Target: a CoA-binding protein from Nitrososphaerota, possibly a single domain of it.

Target sequence: MNYFNIFSRSKNIAVIGLSKNRTKDSYRISQYMESSGYEITPINPTADFIMNKKAFSSLLDLPKNIVKNLDIVNIFRKSEHVLPIIKECIEIKKKYDNLNTIWMQIGIQNNNANTLVSETSLNLVMNKCIMIEHKKYLDSIN

Starting binder sequence: NPPRTLDTAGARAALKGAGIKKSLAEDMVTAILLIVDNMDPGEITRDSLRANMKENFGDEITDEVIDALFENIN

Co-folded model of the target and the binder:
Amino acid sequence: MNYFNIFSRSKNIAVIGLSKNRTKDSYRISQYMESSGYEITPINPTADFIMNKKAFSSLLDLPKNIVKNLDIVNIFRKSEHVLPIIKECIEIKKKYDNLNTIWMQIGIQNNNANTLVSETSLNLVMNKCIMIEHKKYLDSIN
Amino acid sequence: NPPRTLDTAGARAALKGAGIKKSLAEDMVTAILLIVDNMDPGEITRDSLRANMKENFGDEITDEVIDALFENIN
């Protein structure tokens, strides 16, 4: 599958479940995406700061200047916990229209998320590592 | 079921032995660490690992590669 338009047109990524622990892969993958030119907003209710950025407890707690420009929500949560997050993304899409992609990481799948998103213009990516797909994208343009 | 873990040093060595170049091997190790964090322990089987890894890496995923990786998950 080709995610060229997602990577070439996006700038702002909110990361759900971004760990404050630098050895966790959610942290390492978010660092990779930041080093690639994306702006990372951490969503984690257990920390005030992650990657030297203010962390927010939920997507609905994001200030307007961040949420109105959001392109991607990247989810590091177990499959049984994703639906409330999907519903928040749908509310944000209705209000601001800029959000275009929900990206559920490798190992995370939920057919009910597919059903919810099917009524919207949102792209839903499941069971893919955003870093791996971004590396494929870079190879495709070089 | 107790949480699953990956012996990353063992996985790296096994991937090298299977002819996987270093940069790709590091991506594969990252993917498996995510799988063991994100999936319930009982759902992590040789077949589910193969399916997830093929979806992300394609033809690089051979039975030799899957055997090498699965042997390092406890």
């Amino acid at each position: 599958m080709n995610y060229f338009n997602i990577f070439s047109r996006s700038k702002n990524i909110a990361v759900i479940g971004l760990s404050k622990n630098r050895t966790k892969d959610s942290y390492r993958i978010s660092q990779y995406m930041e080093s690639s030119g994306y702006e990372i907003t951490p969503i984690n209710p257990t920390a005030d700061f992650i990657m030297n950025k203010k962390a927010f407890s939920s997507l609905l707690d994001l200030p307007k200047n961040i949420v109105k420009n959001l392109d991607i929500v990247n989810i590091f949560r177990k499959s049984e916990h994703v639906l409330p997050i999907i519903k928040e993304c749908i509310e944000i899409k209705k209000k601001y229209d800029n959000l275009n992609t929900i990206w559920m990481q490798i190992g995370i799948q939920n057919n009910n998320a597919n059903t919810l998103v099917s009524e919207t213009s949102l792209n839903l990516v499941m069971n893919k590592c955003i870093m791996i797909e971004h590396k494929k994208y870079l190879d495709s343009i070089n | 079921n107790p949480p699953r873990t990956l012996d990353t040093a063992g996985a790296r060595a096994a991937l090298k032995g299977a002819g996987i170049k270093k940069s790709l091997a590091e991506d594969m190790v990252t993917a498996i660490l995510l799988i063991v964090d994100n999936m319930d322990p009982g759902e992590i089987t040789r077949d589910s690992l193969r399916a997830n890894m093929k979806e992300n890496f394609g033809d690089e995923i051979t039975d030799e590669v899957i055997d090498a990786l699965f042997e390092n998950i406890n």

All structures here are computed, and each reported effect reflects a prediction about the modelled interface rather than a measurement.

## Design 1: positions 37 and 55

The binder is mutated from D to N at position 37 and from E to A at position 55, and it underperforms the starting design in silico by a wide margin. Originally, D37 in the binder's second helix makes a backbone hydrogen bond with target K78, while E55 in the third helix lies against target N127 and K128 and hydrogen-bonds to both. Alanine offers little surface and no polar side chain, which may matter beside this loop. However, the mutant cannot be placed reliably on the target, and neither mutation can be blamed alone. The starting design remains the current lead.

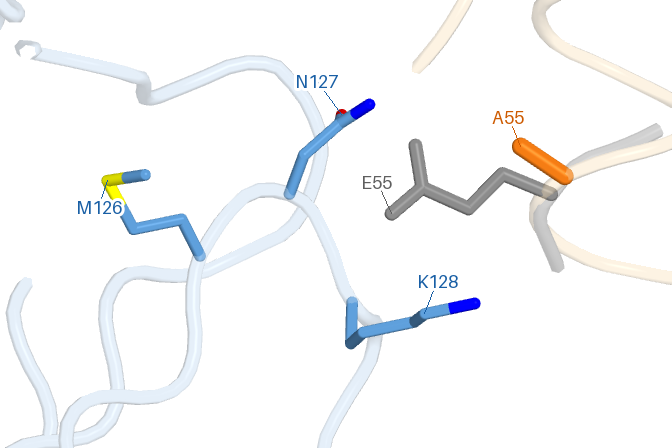
E to A at binder position 55 beside target M126, N127 and K128, with the old side chain gray, the new one orange and target residues blue. The close-ups each come from a single predicted structure, whose polar contacts are dashed; the text goes by what most predictions agree on, which may be fewer bonds.

## Design 2: position 34

Mutating L to W at position 34 is predicted to be severely damaging. Binder L34, in the second helix, rests against target D25, I29, F76 and I106, a mostly hydrophobic patch. With tryptophan, no dependable binding arrangement emerges. The likely reason is that a site suited to leucine cannot accommodate a large, rigid ring system. L34 is retained.

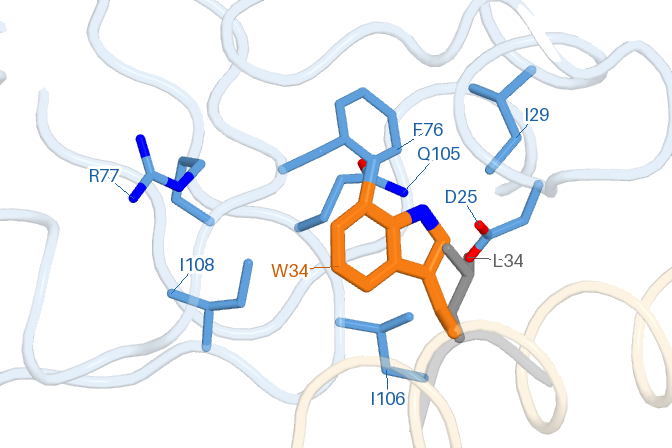
L to W at binder position 34, with nearby target residues including D25, I29, F76 and I106.

## Design 3: positions 27 and 34

With D to Y at position 27 and L to H at position 34, the modelled interaction gets much weaker. Tyrosine removes the charge through which binder D27, in the second helix, forms a salt bridge with target K135. Histidine brings a polar ring to the position facing target I29, F76 and I106. Either could be costly, but the modelled complex is too uncertain to reveal new contacts. Both mutations are dropped.

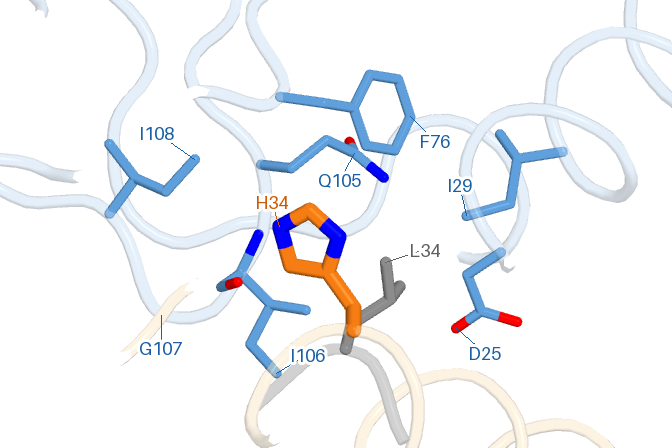
L to H at binder position 34, shown among target residues including I29, F76 and I106.

## Design 4: position 27

A design carrying only D to G at position 27 strongly underperforms in silico. Binder D27 both leans against target K135 and pairs with its charge, whereas G27 merely grazes target I132. Losing the salt bridge is a plausible cause, and glycine's flexibility may also destabilize the helix. The current lead is unchanged.

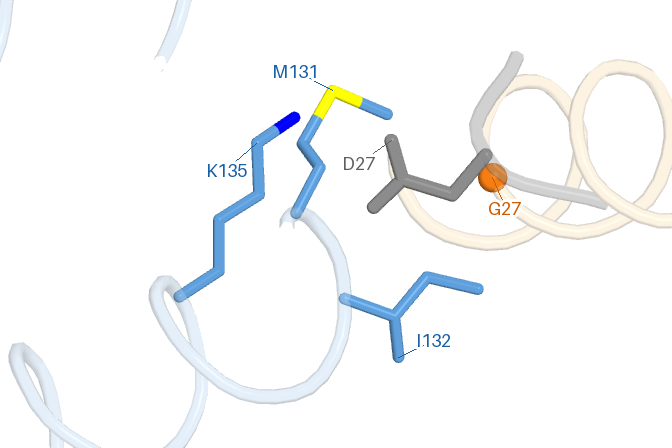
D to G at binder position 27, next to target M131, I132 and K135.

## Design 5: positions 55 and 72

The combination of E to N at position 55 and N to L at position 72 is predicted to be advantageous. Binder N55 keeps the contact and backbone hydrogen bond with target K128, and hydrogen-bonds to the backbone of target N127. Its neighbor N56 loses contact with target K128. Position 72, in the binder's fourth helix, has no persistent contact with the target in either form.

A short, neutral amide may fit the target loop better than glutamate does, although an indirect contribution from L72 cannot be excluded. This design becomes the current lead, and both mutations are carried forward.

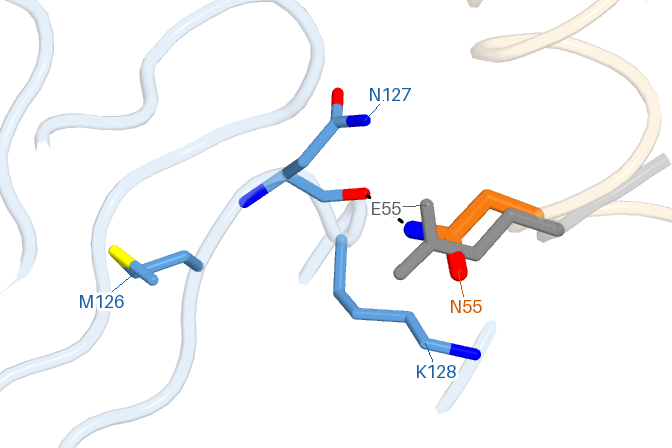
E to N at binder position 55, alongside target M126, N127 and K128.

## Design 6: position 21

Changing K to S at position 21 is predicted to be tolerated, with no clear gain. Neither side chain at this binder loop position engages the target consistently. A hydrogen bond between binder T30 and target R28, present in the current lead, disappears without evident cost. The mutation is not adopted.

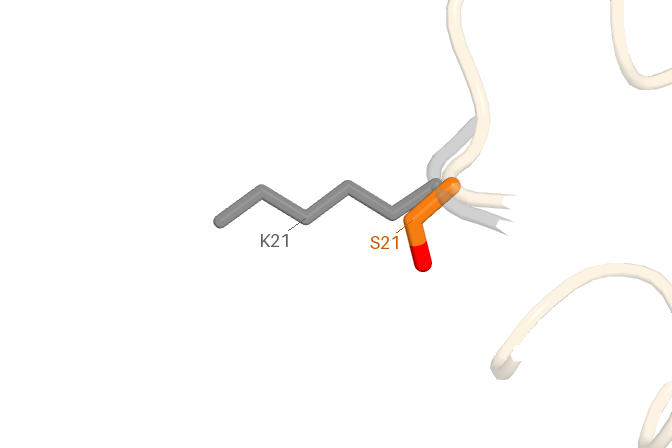
K to S at binder position 21, with no target residue near enough to be drawn.

## Design 7: position 62

After T to S at position 62, the modelled interaction is essentially unchanged. This binder loop residue makes no lasting contact with the target before or after, and the mutation removes only a methyl group. The current lead keeps T62.

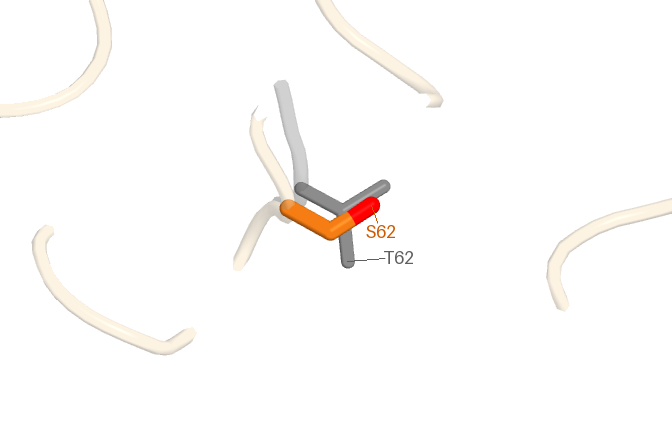
T to S at binder position 62, where no target residue lies close enough to show.

## Design 8: positions 37 and 38

Mutating D to Q at position 37 together with N to V at position 38 makes the modelled interaction far weaker. In the current lead, binder D37 forms a salt bridge with target K24 but also sits near the like charge of target D25. Q37 hydrogen-bonds to D25 instead. Binder N38, in the same helix, hydrogen-bonds to the backbone of target I106 and touches I108. V38 contacts target K78, G107 and I108, but its side chain cannot form hydrogen bonds. Binder L34 also loses contact with target Q105.

The missing bond to the target backbone is a reasonable suspect, though this pair does not isolate it. Neither mutation is kept.

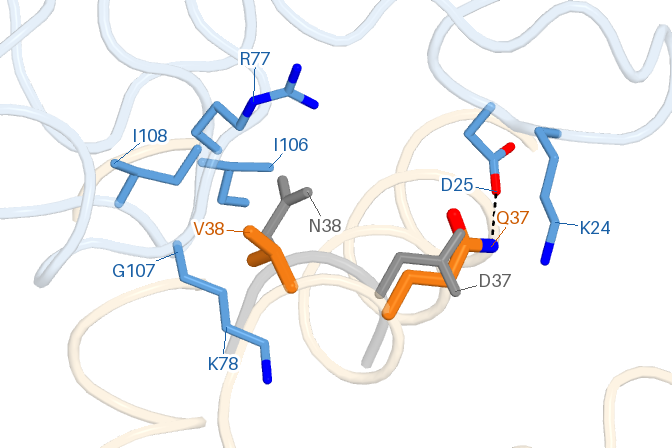
D to Q at binder position 37 and N to V at position 38, with target residues including K24, D25, K78, I106 and I108.

## Design 9: positions 27 and 55

The pairing of D to T at position 27 with N to D at position 55 is predicted to be highly damaging. Binder T27 rests on target I132 and no longer bridges to K135. Binder D55 gains a salt bridge with target K128 but gives up the hydrogen bond to the N127 backbone. Elsewhere, binder N56 loses its contacts with target I106 and the N127 backbone, T30 loses its bond to target R28, and L34 reaches target C129.

The new salt bridge apparently does not offset these losses. The result agrees with design 4 on the value of D27, but D55 may contribute too. The current lead stands.

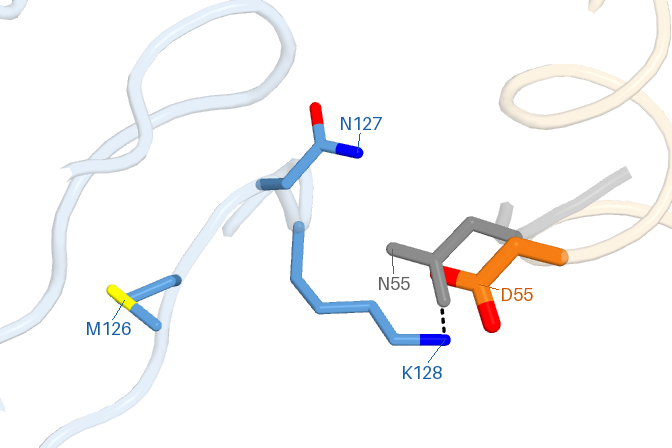
N to D at binder position 55, beside target M126, N127 and K128.

## Design 10: position 37

With D to T at position 37, the design performs about as well as the current lead in silico. Binder T37 makes a backbone hydrogen bond with target K78, and both the salt bridge to K24 and the unfavorable proximity to D25 are gone. Attraction and repulsion may roughly cancel for aspartate here, leaving its charge dispensable. D37 stays.

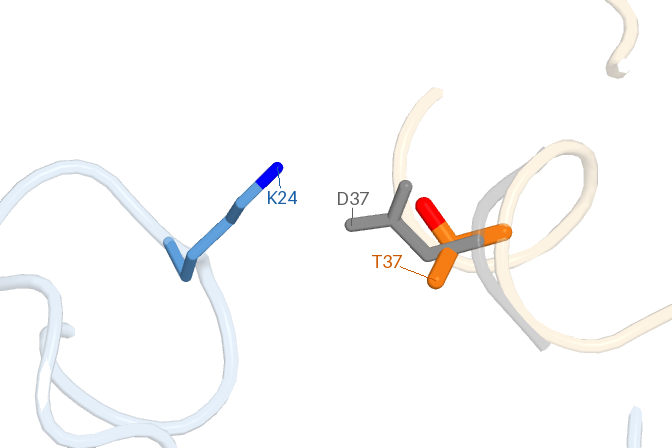
D to T at binder position 37, near target K24.

## Design 11: position 27

The modelled interaction gets weaker with D to N at position 27. Binder N27 touches target I132 and still hydrogen-bonds to K135, but it cannot form a salt bridge. Binder T30 loses its bond to target R28, while N56 regains contact with target K128. Because asparagine is nearly the same size as aspartate, the comparison suggests that the negative charge itself matters. The remaining hydrogen bond may help explain why the penalty is milder than with glycine. D27 is retained.

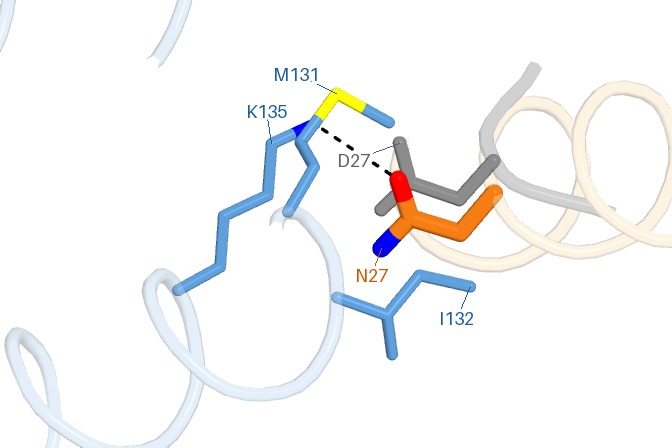
D to N at binder position 27, shown with target M131, I132 and K135.

## Design 12: positions 30 and 55

A design combining T to A at position 30 and N to S at position 55 underperforms the current lead in silico. Binder T30, in the second helix, hydrogen-bonds to target R28 and lies against M131, whereas A30 only brushes D25. Binder S55 hydrogen-bonds to target K128 but no longer to the N127 backbone, and binder N56 picks up contact with K128.

The R28 bond was lost harmlessly in design 6, so reduced contact with M131 or the missing N127 bond seems a likelier explanation. Both mutations are discarded.

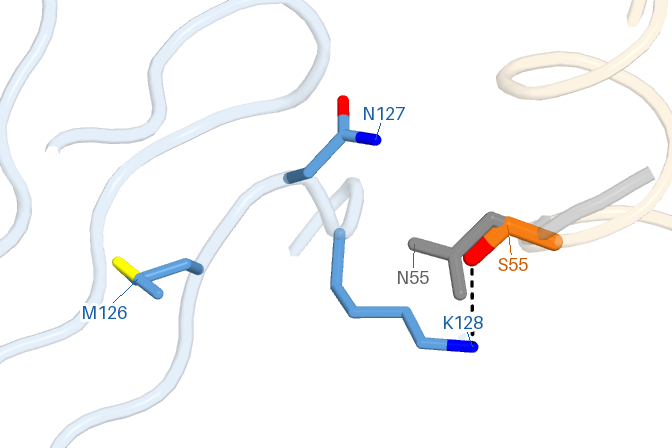
N to S at binder position 55, next to target M126, N127 and K128.

## Design 13: position 56

Mutating N to Q at position 56 yields a design that outperforms the current lead in silico. Like N56, binder Q56 in the third helix contacts target I106, hydrogen-bonds to the C129 backbone and makes a backbone hydrogen bond with K136. It gives up the bond to the N127 backbone, but adds contact with target I132 and a hydrogen bond to E133. Binder D27 shifts its packing from target K135 to I132, and T30 loses its bond to target R28.

The extra methylene probably lets the amide reach a new polar partner while covering more hydrophobic surface. This design becomes the current lead.

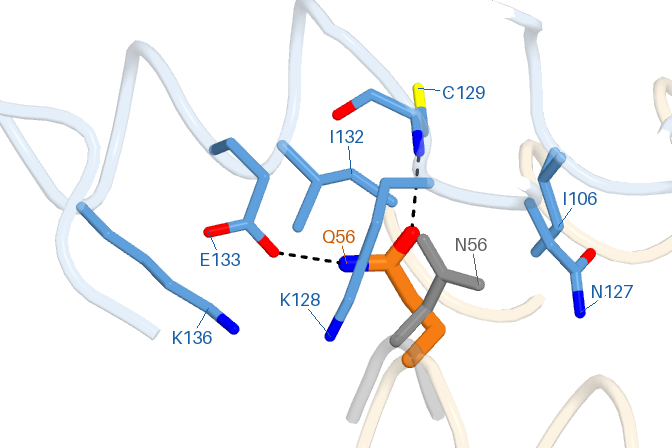
N to Q at binder position 56, surrounded by target residues including I106, C129, I132, E133 and K136.

## Design 14: positions 30 and 52

Introducing T to S at position 30 and N to F at position 52 is predicted to be very damaging. Binder T30 now has only glancing contact with target D25 and M131, and S30 is similarly marginal, near D25 and R28. In the third helix, binder N52 hydrogen-bonds to target N127, while F52 lies against G107 and N127 without that bond. Placing a bulky nonpolar ring against a polar partner is the more probable cause, although S30 is not tested separately. Neither mutation is carried forward.

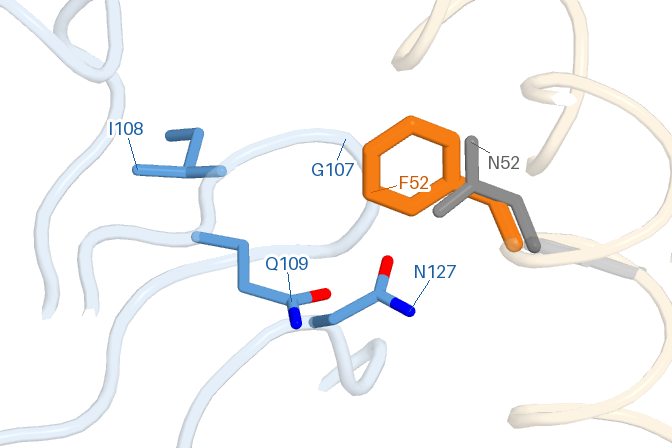
N to F at binder position 52, with target G107, I108, Q109 and N127.

## Design 15: position 38

The single mutation N to D at position 38 sharply weakens the modelled interaction. Binder N38 hydrogen-bonds to the backbone of target I106 and lies against G107 and I108. D38 keeps only the I108 contact. Asparagine can donate a hydrogen bond to a backbone carbonyl, which charged aspartate cannot. Valine in design 8 also lacks this ability, so both results suggest that the site needs a donor. The current lead keeps N38.

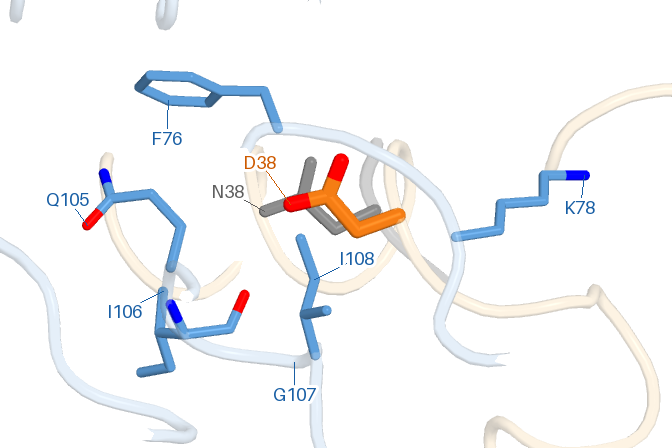
N to D at binder position 38, among target residues including I106, G107 and I108.

## Design 16: positions 33 and 37

Together, L to E at position 33 and D to H at position 37 are predicted to be tolerated, without a clear benefit. Binder L33, in the second helix, only skims target D25 and R28, and E33 brings a like charge near D25. H37 removes a similar repulsion with D25 but exchanges the backbone hydrogen bond to target K78 for a faint contact. Binder D27 again leans on target K135. The effects may cancel, or both positions may simply be peripheral. The mutations are not adopted.

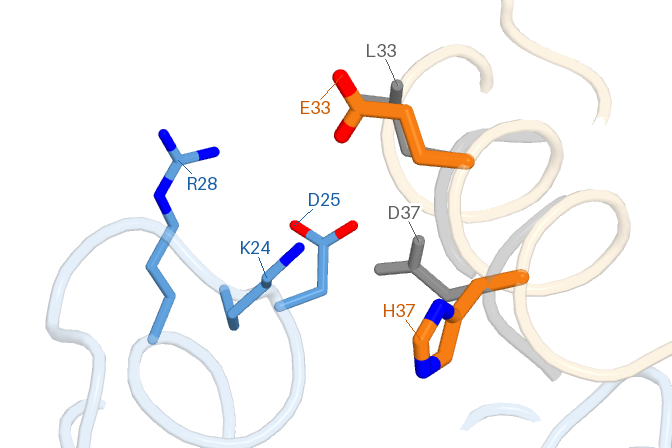
L to E at binder position 33 and D to H at position 37, near target K24, D25 and R28.

## Final design and target preferences

The best design overall is design 13, which carries E to N at position 55, N to Q at position 56 and N to L at position 72. It far outperforms the starting design in silico, and its interface is predicted with confidence.

Final binder sequence: NPPRTLDTAGARAALKGAGIKKSLAEDMVTAILLIVDNMDPGEITRDSLRANMKNQFGDEITDEVIDALFELIN

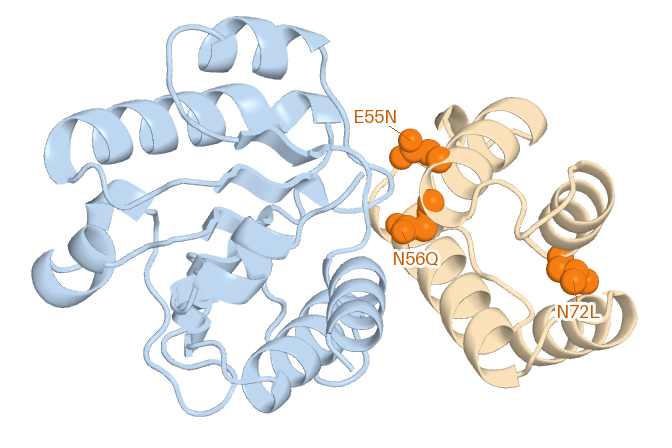
The final complex, with the target pale blue, the binder pale orange and side chains that differ from the start shown as orange spheres.

On the binder's second helix, the predictions favor a negative charge at position 27 opposite target K135, leucine at position 34 against target I29, F76 and I106, and a neutral hydrogen-bond donor, asparagine, at position 38 for the I106 backbone. On the third helix they favor amides. Glutamine at position 56 reaches target C129, I132 and E133, while asparagines at positions 52 and 55 engage the N127 and K128 loop, although the evidence for these two comes from paired mutations. Binder I35, M39, D40 and F57 also contact the target but are untested.

Binder positions 21, 62 and 37, and possibly 33, accept some substitutions with little predicted effect. The predictions argue against removing the charge at position 27, placing a bulky ring at position 34 or probably at 52, and giving up the hydrogen-bond donor at position 38.